# A nanobody against the S1 motif domain of Chlamydia bS1

The target was an S1 motif domain from small ribosomal subunit protein bS1 of Chlamydia trachomatis serovar D. The binding site spread across several strands and their connecting loops, combining aromatic side chains with a scattering of charged ones.

Target sequence: GSDISGVVTKITAFGAFVELQNGIEGLIHVSELSEKPFAKIEDVLSIGDKVSAKVIKLDPDHKKVSLSIK

Starting nanobody: QVQLQESGGGLVQAGGSLRLTCALSERVSDDYILGWFRQPPGKEREFVASLDLGTGIAHYTDSVKGRFTISRDNAENTLYLQMNSLKTEDTAVYYCAALNIPPGGSSPGIEYWGQGTQVTVSS

Backbone model:
């Protein structure tokens, strides 16, 4: 649940990849981008955007970080 | 290279059910998220459902919650979307997709897409 800063590095249909301050890559799932409806992910985020995201799940076995900006 | 092929689309009356099937050309690891997207007529493609293979967590767009279920066959390279209580607004081309999320790397994930299957819900 902690906030962490990062920069958007890639947009996919499933969501946005974010390079975090510690150098680890996380994913903001498309369902975690906004509480309000949006037509496309590029309406909410762009590559290069700085974001502050909440960590919603760590999966140390797969070294994955799931993020939310809602 | 993972190849995806959808099947199970068709014409169905409102209130009816369909099950979509996505065949993957090879077994994929727990590093993948699998999903369904749809493109309604005259609209942009939108997210429907996803299944994270590592965590088992499923996500659904609000308009399909309680009606659609995403699942995977443990023994097969197959993803399903069970669609119940269909509405005319569910009419769309449905796409199966996969995203590889390699652990701990700086390399971005790779997306794979099927060709789509038409679902038409008549009133």
């Amino acid at each position: 649940g902690s906030d962490i800063s990062g920069v958007v590095t890639k947009i996919t249909a499933f969501g946005a990849f974010v390079e975090l301050q510690n150098g680890i890559e996380g994913l903001i799932h498309v369902s975690e981008l906004s509480e309000k409806p949006f037509a496309k992910i590029e309406d909410v985020l762009s590559i290069g955007d700085k974001v502050s995201a909440k960590v919603i799940k760590l999966d140390p076995d797969h070294k994955k970080v799931s993020l939310s900006i809602k | 290279q993972v190849q995806l092929q959808e099947s199970g689309g068709g014409l169905v009356q409102a209130g009816g059910s369909l099950r979509l099937t996505c065949a993957l050309s090879e077994r994929v690891s727990d590093d993948y998220i699998l999903g369904w997207f749809r493109q309604p007529p005259g609209k942009e493609r939108e997210f429907v459902a996803s299944l994270d293979l590592g965590t088992g967590i499923a996500h659904y767009t609000d308009s399909v919650k309680g009606r659609f279920t995403i699942s995977r066959d443990n023994a097969e390279n197959t993803l399903y979307l069970q669609m119940n209580s269909l509405k005319t607004e569910d009419t769309a081309v449905y796409y199966c997709a996969a995203l590889n999320i390699p652990p701990g790397g700086s390399s971005p994930g790779i997306e794979y897409w099927g060709q789509g299957t038409q679902v038409t819900v008549s009133s």

Numbering is sequential along each chain and follows no antibody scheme. All structures and binding effects here were computed, and only experiments could confirm them. Each variant was made from, and compared with, the best design so far, called the template. Substitutions always refer to the nanobody.

In the starting model, nanobody I33, F37, S50, A97 and L99 surrounded target F14. CDR2 reached target H29, K57 and K64, while CDR3 ran past target K10, F17 and H62.

## CDR3 and the aromatic patch

The first variant combined A98Q, P103E and G109S, and gave a large predicted loss. In the template, A98 grazed target F14, P103 rested against target H62, and the G109 backbone hydrogen-bonded to target K10. The variant could not be placed reliably, so its contacts were unknown. Replacing a proline and a glycine may have changed the shape of CDR3.

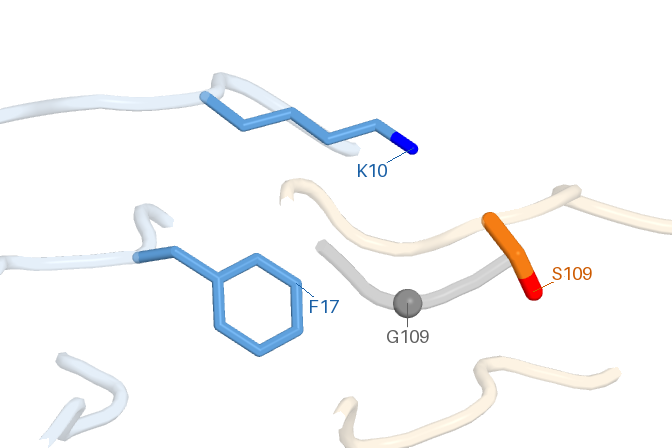
G109S near target K10 and F17, with the variant laid onto the earlier design's pose (old side chain gray, new orange, target residues blue). Dashes in these pictures mark polar contacts in a single prediction; the description keeps to bonds found in a majority of the models.

A97R with A98S underperformed in silico. R97 kept alanine's contact with target F14 and reached target A13, while S98 remained peripheral and nanobody I101 lost target K64. A long, charged arginine probably fitted poorly in such nonpolar surroundings, although its effect was not isolated.

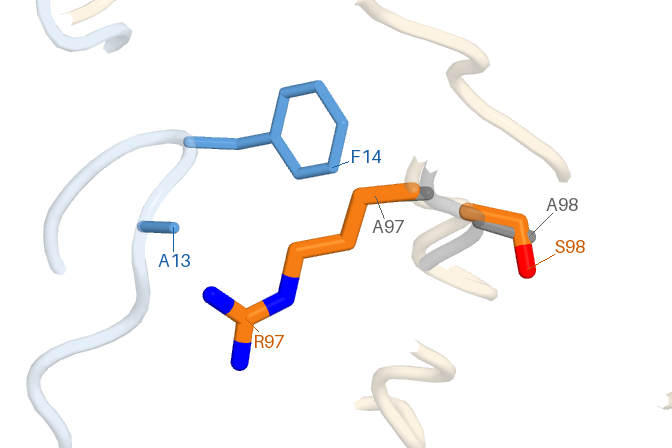
A97R and A98S beside target A13 and F14.

D52E, L99Y and G109V together brought a predicted loss. D52 had formed a salt bridge with target K64, L99 had nestled among target T12, F14 and F17, and G109 had bonded to target K10. No dependable pose emerged. Each replacement was larger than the original, making crowding a plausible explanation.

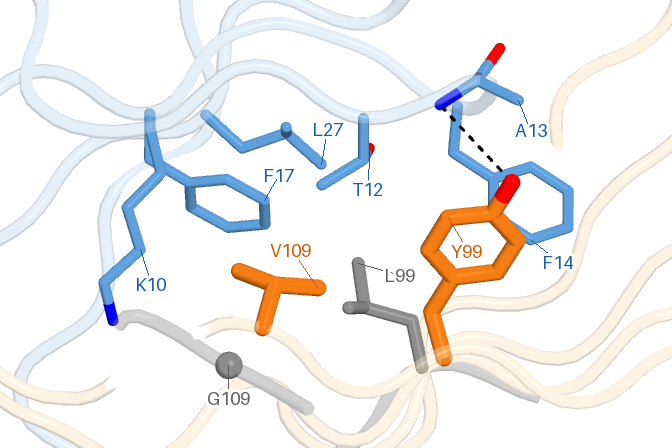
L99Y and G109V among target K10, T12, A13, F14, F17 and L27.

## The lysines and the aromatic patch

T55D paired with P108L outperformed the template in silico. Where threonine had simply leaned against target K57, aspartate formed a salt bridge, a natural match for a positive lysine. L108 gave up proline's contact with target K10, but nanobody S106 now touched target F17 and made backbone hydrogen bonds to target K10 and E25. Nanobody I57 and I101 lost their packing with target K57 and K64, respectively. The charge pair, the resettled loop or both could have helped, and this variant became the template.

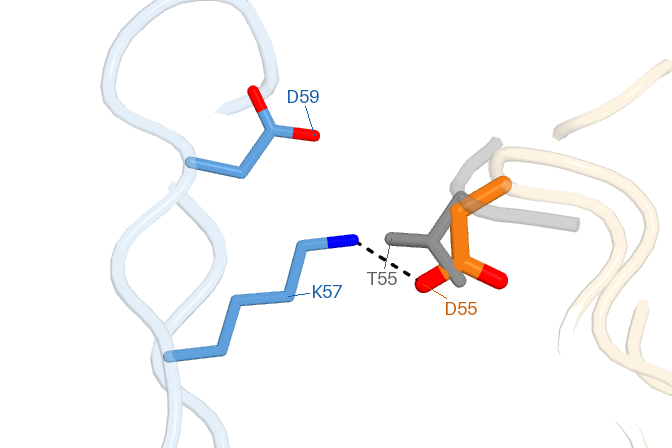
T55D beside target K57 and D59.

With A97P and L99W, the predicted loss was large. Both original residues had lain against target F14, and L99 also against F17, but the variant had no trustworthy pose. Proline may have distorted the base of CDR3, or tryptophan may have overfilled the space by the two rings.

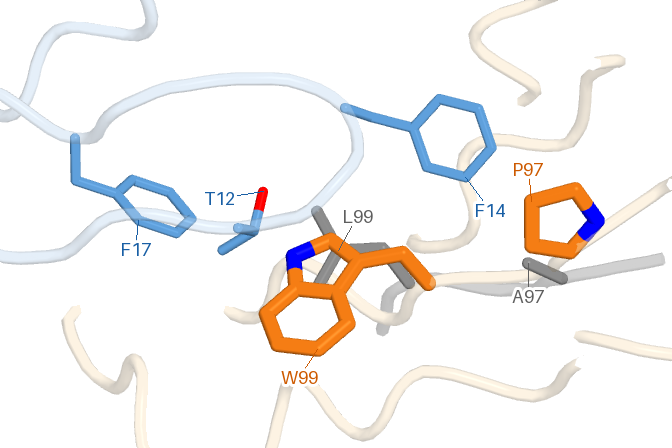
L99W and A97P near target T12, F14 and F17.

I101T and I110R produced a predicted gain. Threonine preserved isoleucine's contact with target F17 and added hydrogen bonds to target K64, including one involving backbone. With both a methyl and a hydroxyl group, it seemed well suited to the boundary between a ring and a charge. R110 only brushed target K10, where I110 had made no lasting contact. Both substitutions were carried forward.

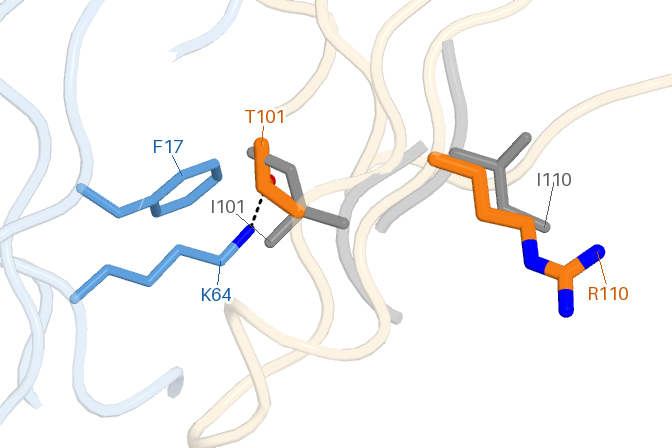
I101T and I110R, with target F17 and K64.

The variant carrying L34N, S106Y and E111W underperformed by a wide margin in silico. L34 had been at the fringe of target F14, S106 had touched target F17 and hydrogen-bonded to E25, and E111 had met target T12 and bonded to the A13 backbone. Its pose was too uncertain to interpret. The new rings may have been too bulky, or asparagine may have unsettled the nanobody's core.

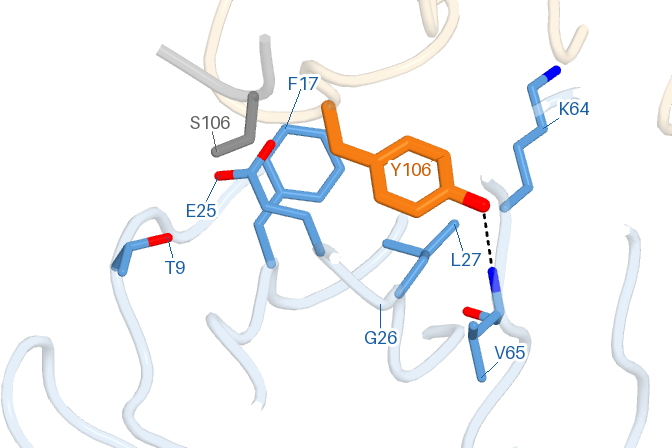
S106Y among target T9, F17, E25, G26, L27, K64 and V65.

D31S with G105M made no appreciable predicted difference. Serine dropped the salt bridge that D31 made to target K64 in this template, while M105 gained a backbone hydrogen bond to target E25, which glycine had hardly reached. The effects may have cancelled, or both may have been minor. The template was kept.

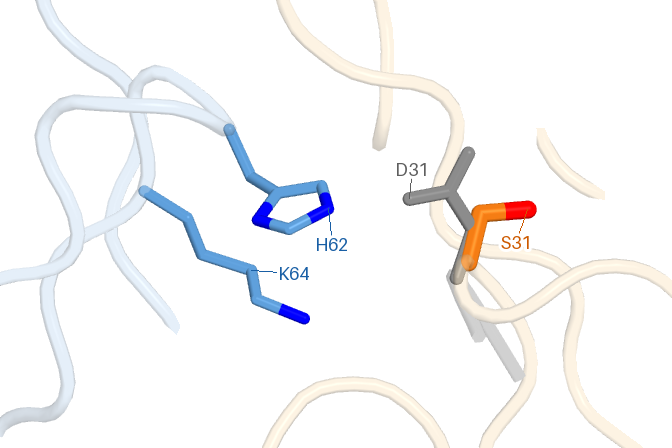
D31S near target H62 and K64.

A predicted gain followed from V28I, I57T and S106P. Position 28 stayed clear of the target, while nanobody T57 turned a glancing contact with target K57 into a hydrogen bond. P106 still lay against target F17 and E25 but lacked serine's hydrogen bonds. Its neighbor S107 now touched target F17 and K10, with a backbone hydrogen bond to the lysine, while nanobody L99 and E111 slipped off target T12. Proline may have held the loop in a useful shape, though the three substitutions were not separated. All entered the template.

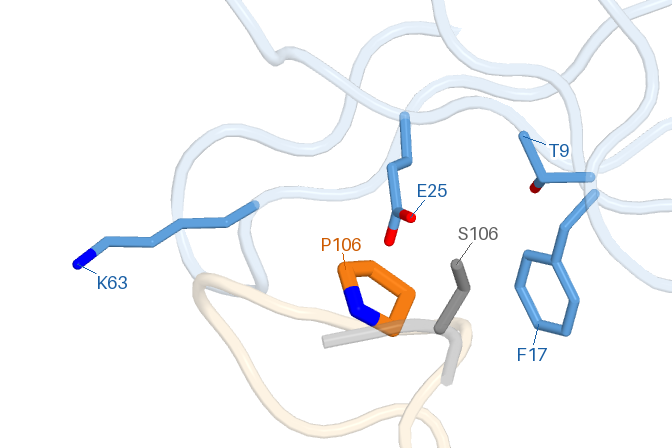
S106P with target T9, F17, E25 and K63.

## The edge around target H62 and K64

G54S and G105S performed about as well as the template in silico. G54 had skimmed target D59 and H62, whereas serine settled against H62 and hydrogen-bonded to target K64. S105, like glycine, stayed marginal to target E25. Nanobody T57 lost its bond to target K57, perhaps offsetting the new one, and neither substitution was retained.

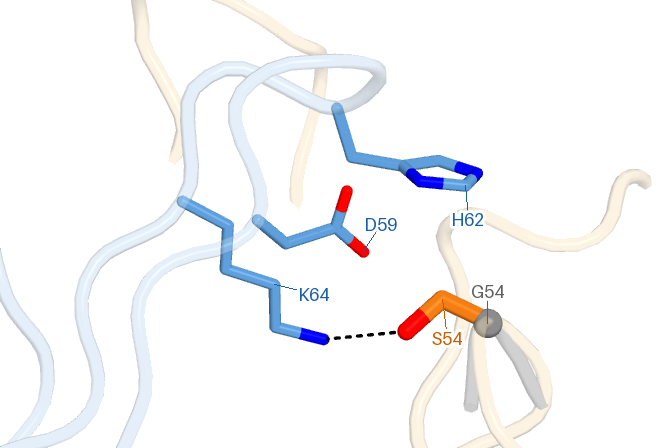
G54S beside target D59, H62 and K64.

Combining G54T and T101D led to a predicted loss. T54 made fuller contact with target H62 than glycine had. D101 kept target F17 and exchanged threonine's hydrogen bond to target K64 for a salt bridge, but also put a negative charge near target E25. Nanobody P106 left target F17 and S107 left K10, although the T12 contacts returned. Repulsion may have displaced the loop, showing why a salt bridge must be judged along with its neighbors.

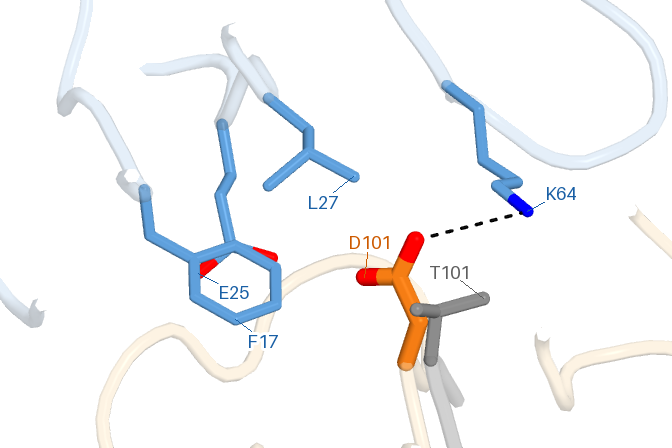
T101D among target F17, E25, L27 and K64.

D31G with D52G also underperformed in silico. D31 had only grazed target H62 in this template, but D52 had been salt-bridged to target K64, and neither glycine held a contact. Nanobody P106 and S107 lost packing with target F17 and K10, respectively, while the T12 contacts reappeared. Since D31S had been tolerated earlier, losing D52 seemed the likelier cause, though added flexibility could have contributed.

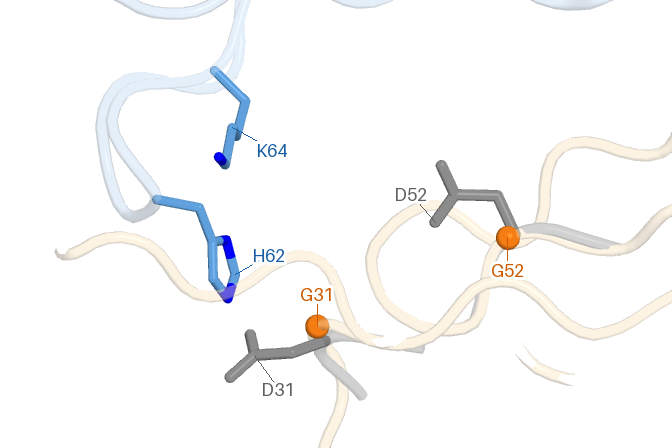
D31G and D52G near target H62 and K64.

## Target F14 and its flanks

D30T and A97F resulted in a large predicted loss. T30 abandoned the packing and hydrogen bond that D30 had made with target H62. F97 touched target A13 as well as F14, and nanobody E111 regained target T12, yet these additions did not compensate. Arginine, proline and phenylalanine at 97 had all appeared in losing variants, suggesting a preference for alanine, although each came with another substitution.

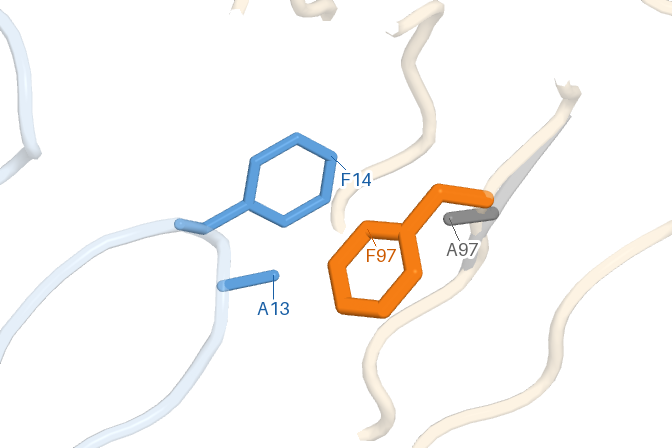
A97F against target A13 and F14.

The set D55G, A98V and L108P fell far below the template in silico. Glycine erased the salt bridge to target K57, along with D55's unfavorable proximity to target D59. V98 remained at the margin of target F14, and P108 restored the closer contact with target K10. Nanobody D52 also lost its bridge to target K64, and P106 left target F17 and E25, despite added contacts at target H62 and T12. This echoed the earlier gain from T55D and P108L, again without separating them.

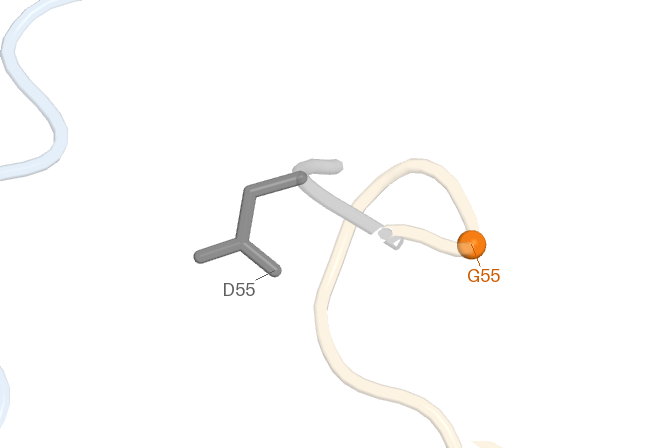
D55G, with the old binder laid onto the new pose and no target residue close enough to be drawn.

For G54I, H59Y and E111F, the result was a predicted loss. I54 leaned on target H62 more than glycine had, and Y59 kept histidine's contact with target H29. F111 lay against target A13 and F14 but could not make glutamate's hydrogen bond to the A13 backbone. Losing that bond may have mattered, as may a branched residue at 54.

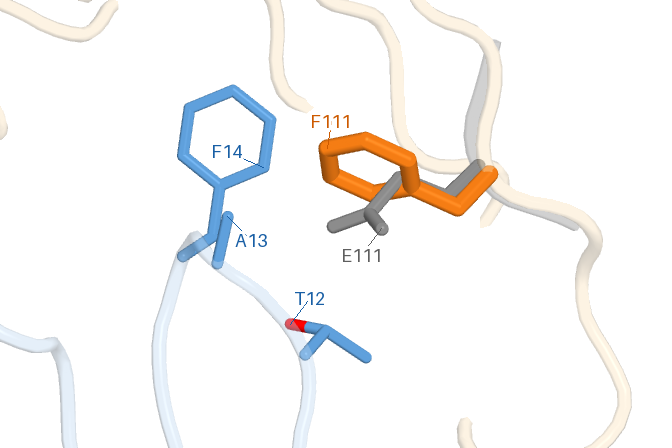
E111F with target T12, A13 and F14.

I33L with H59N left predicted binding essentially unchanged. Leucine took over isoleucine's contact with target F14, asparagine stayed against target H29, and nanobody L99 regained target T12. Both positions appeared to tolerate these modest replacements, and the template stood.

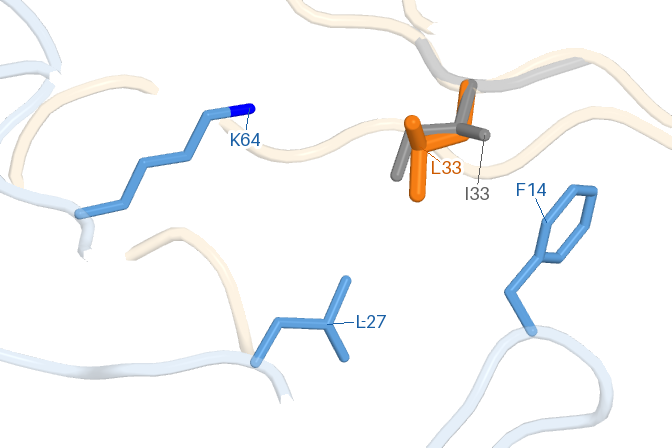
I33L near target F14, L27 and K64.

## The whole interface

The best design carried V28I, T55D, I57T, I101T, S106P, P108L and I110R. It far outperformed the starting nanobody in silico, and its interface was modelled with confidence.

Final nanobody: QVQLQESGGGLVQAGGSLRLTCALSERISDDYILGWFRQPPGKEREFVASLDLGDGTAHYTDSVKGRFTISRDNAENTLYLQMNSLKTEDTAVYYCAALNTPPGGPSLGREYWGQGTQVTVSS

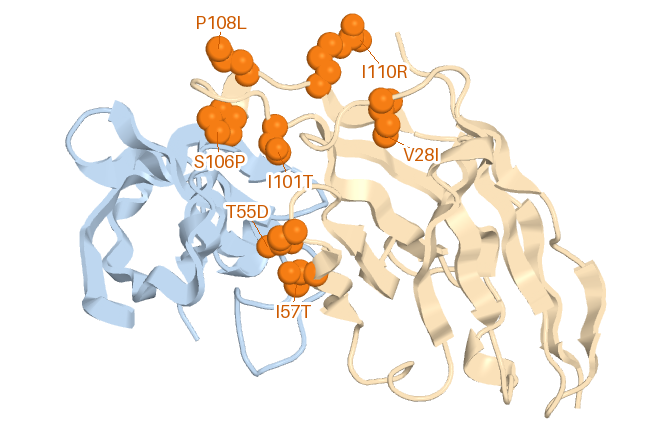
The final complex, with the target pale blue, the binder pale orange and side chains that differ from the start as orange spheres.

The predictions favored a close-fitting, largely nonpolar cradle for target A13, F14 and F17, built from nanobody I33, F37, A97, L99 and W113. Leucine also served at 33, but variants with larger residues at 97 or 99 consistently lost ground. Nanobody F47, S50 and H59 covered target H29, with asparagine tolerated at 59.

Around this center, the models preferred well-placed polar partners: aspartates at nanobody 52 and 55 for target K64 and K57, threonines at 101 and 57 for the same lysines, D30 for target H62, and E111 for the target A13 backbone. In CDR3, they favored P106 against target F17 and E25, with S107 and G109 offering backbone hydrogen bonds to target K10.

Most of these preferences were inferred from combined substitutions. With that caution, the predictions argued against extra bulk beside the target's aromatic rings, a negative charge at nanobody 101 near target E25, aromatic replacements for E111, and removal of the CDR2 aspartates.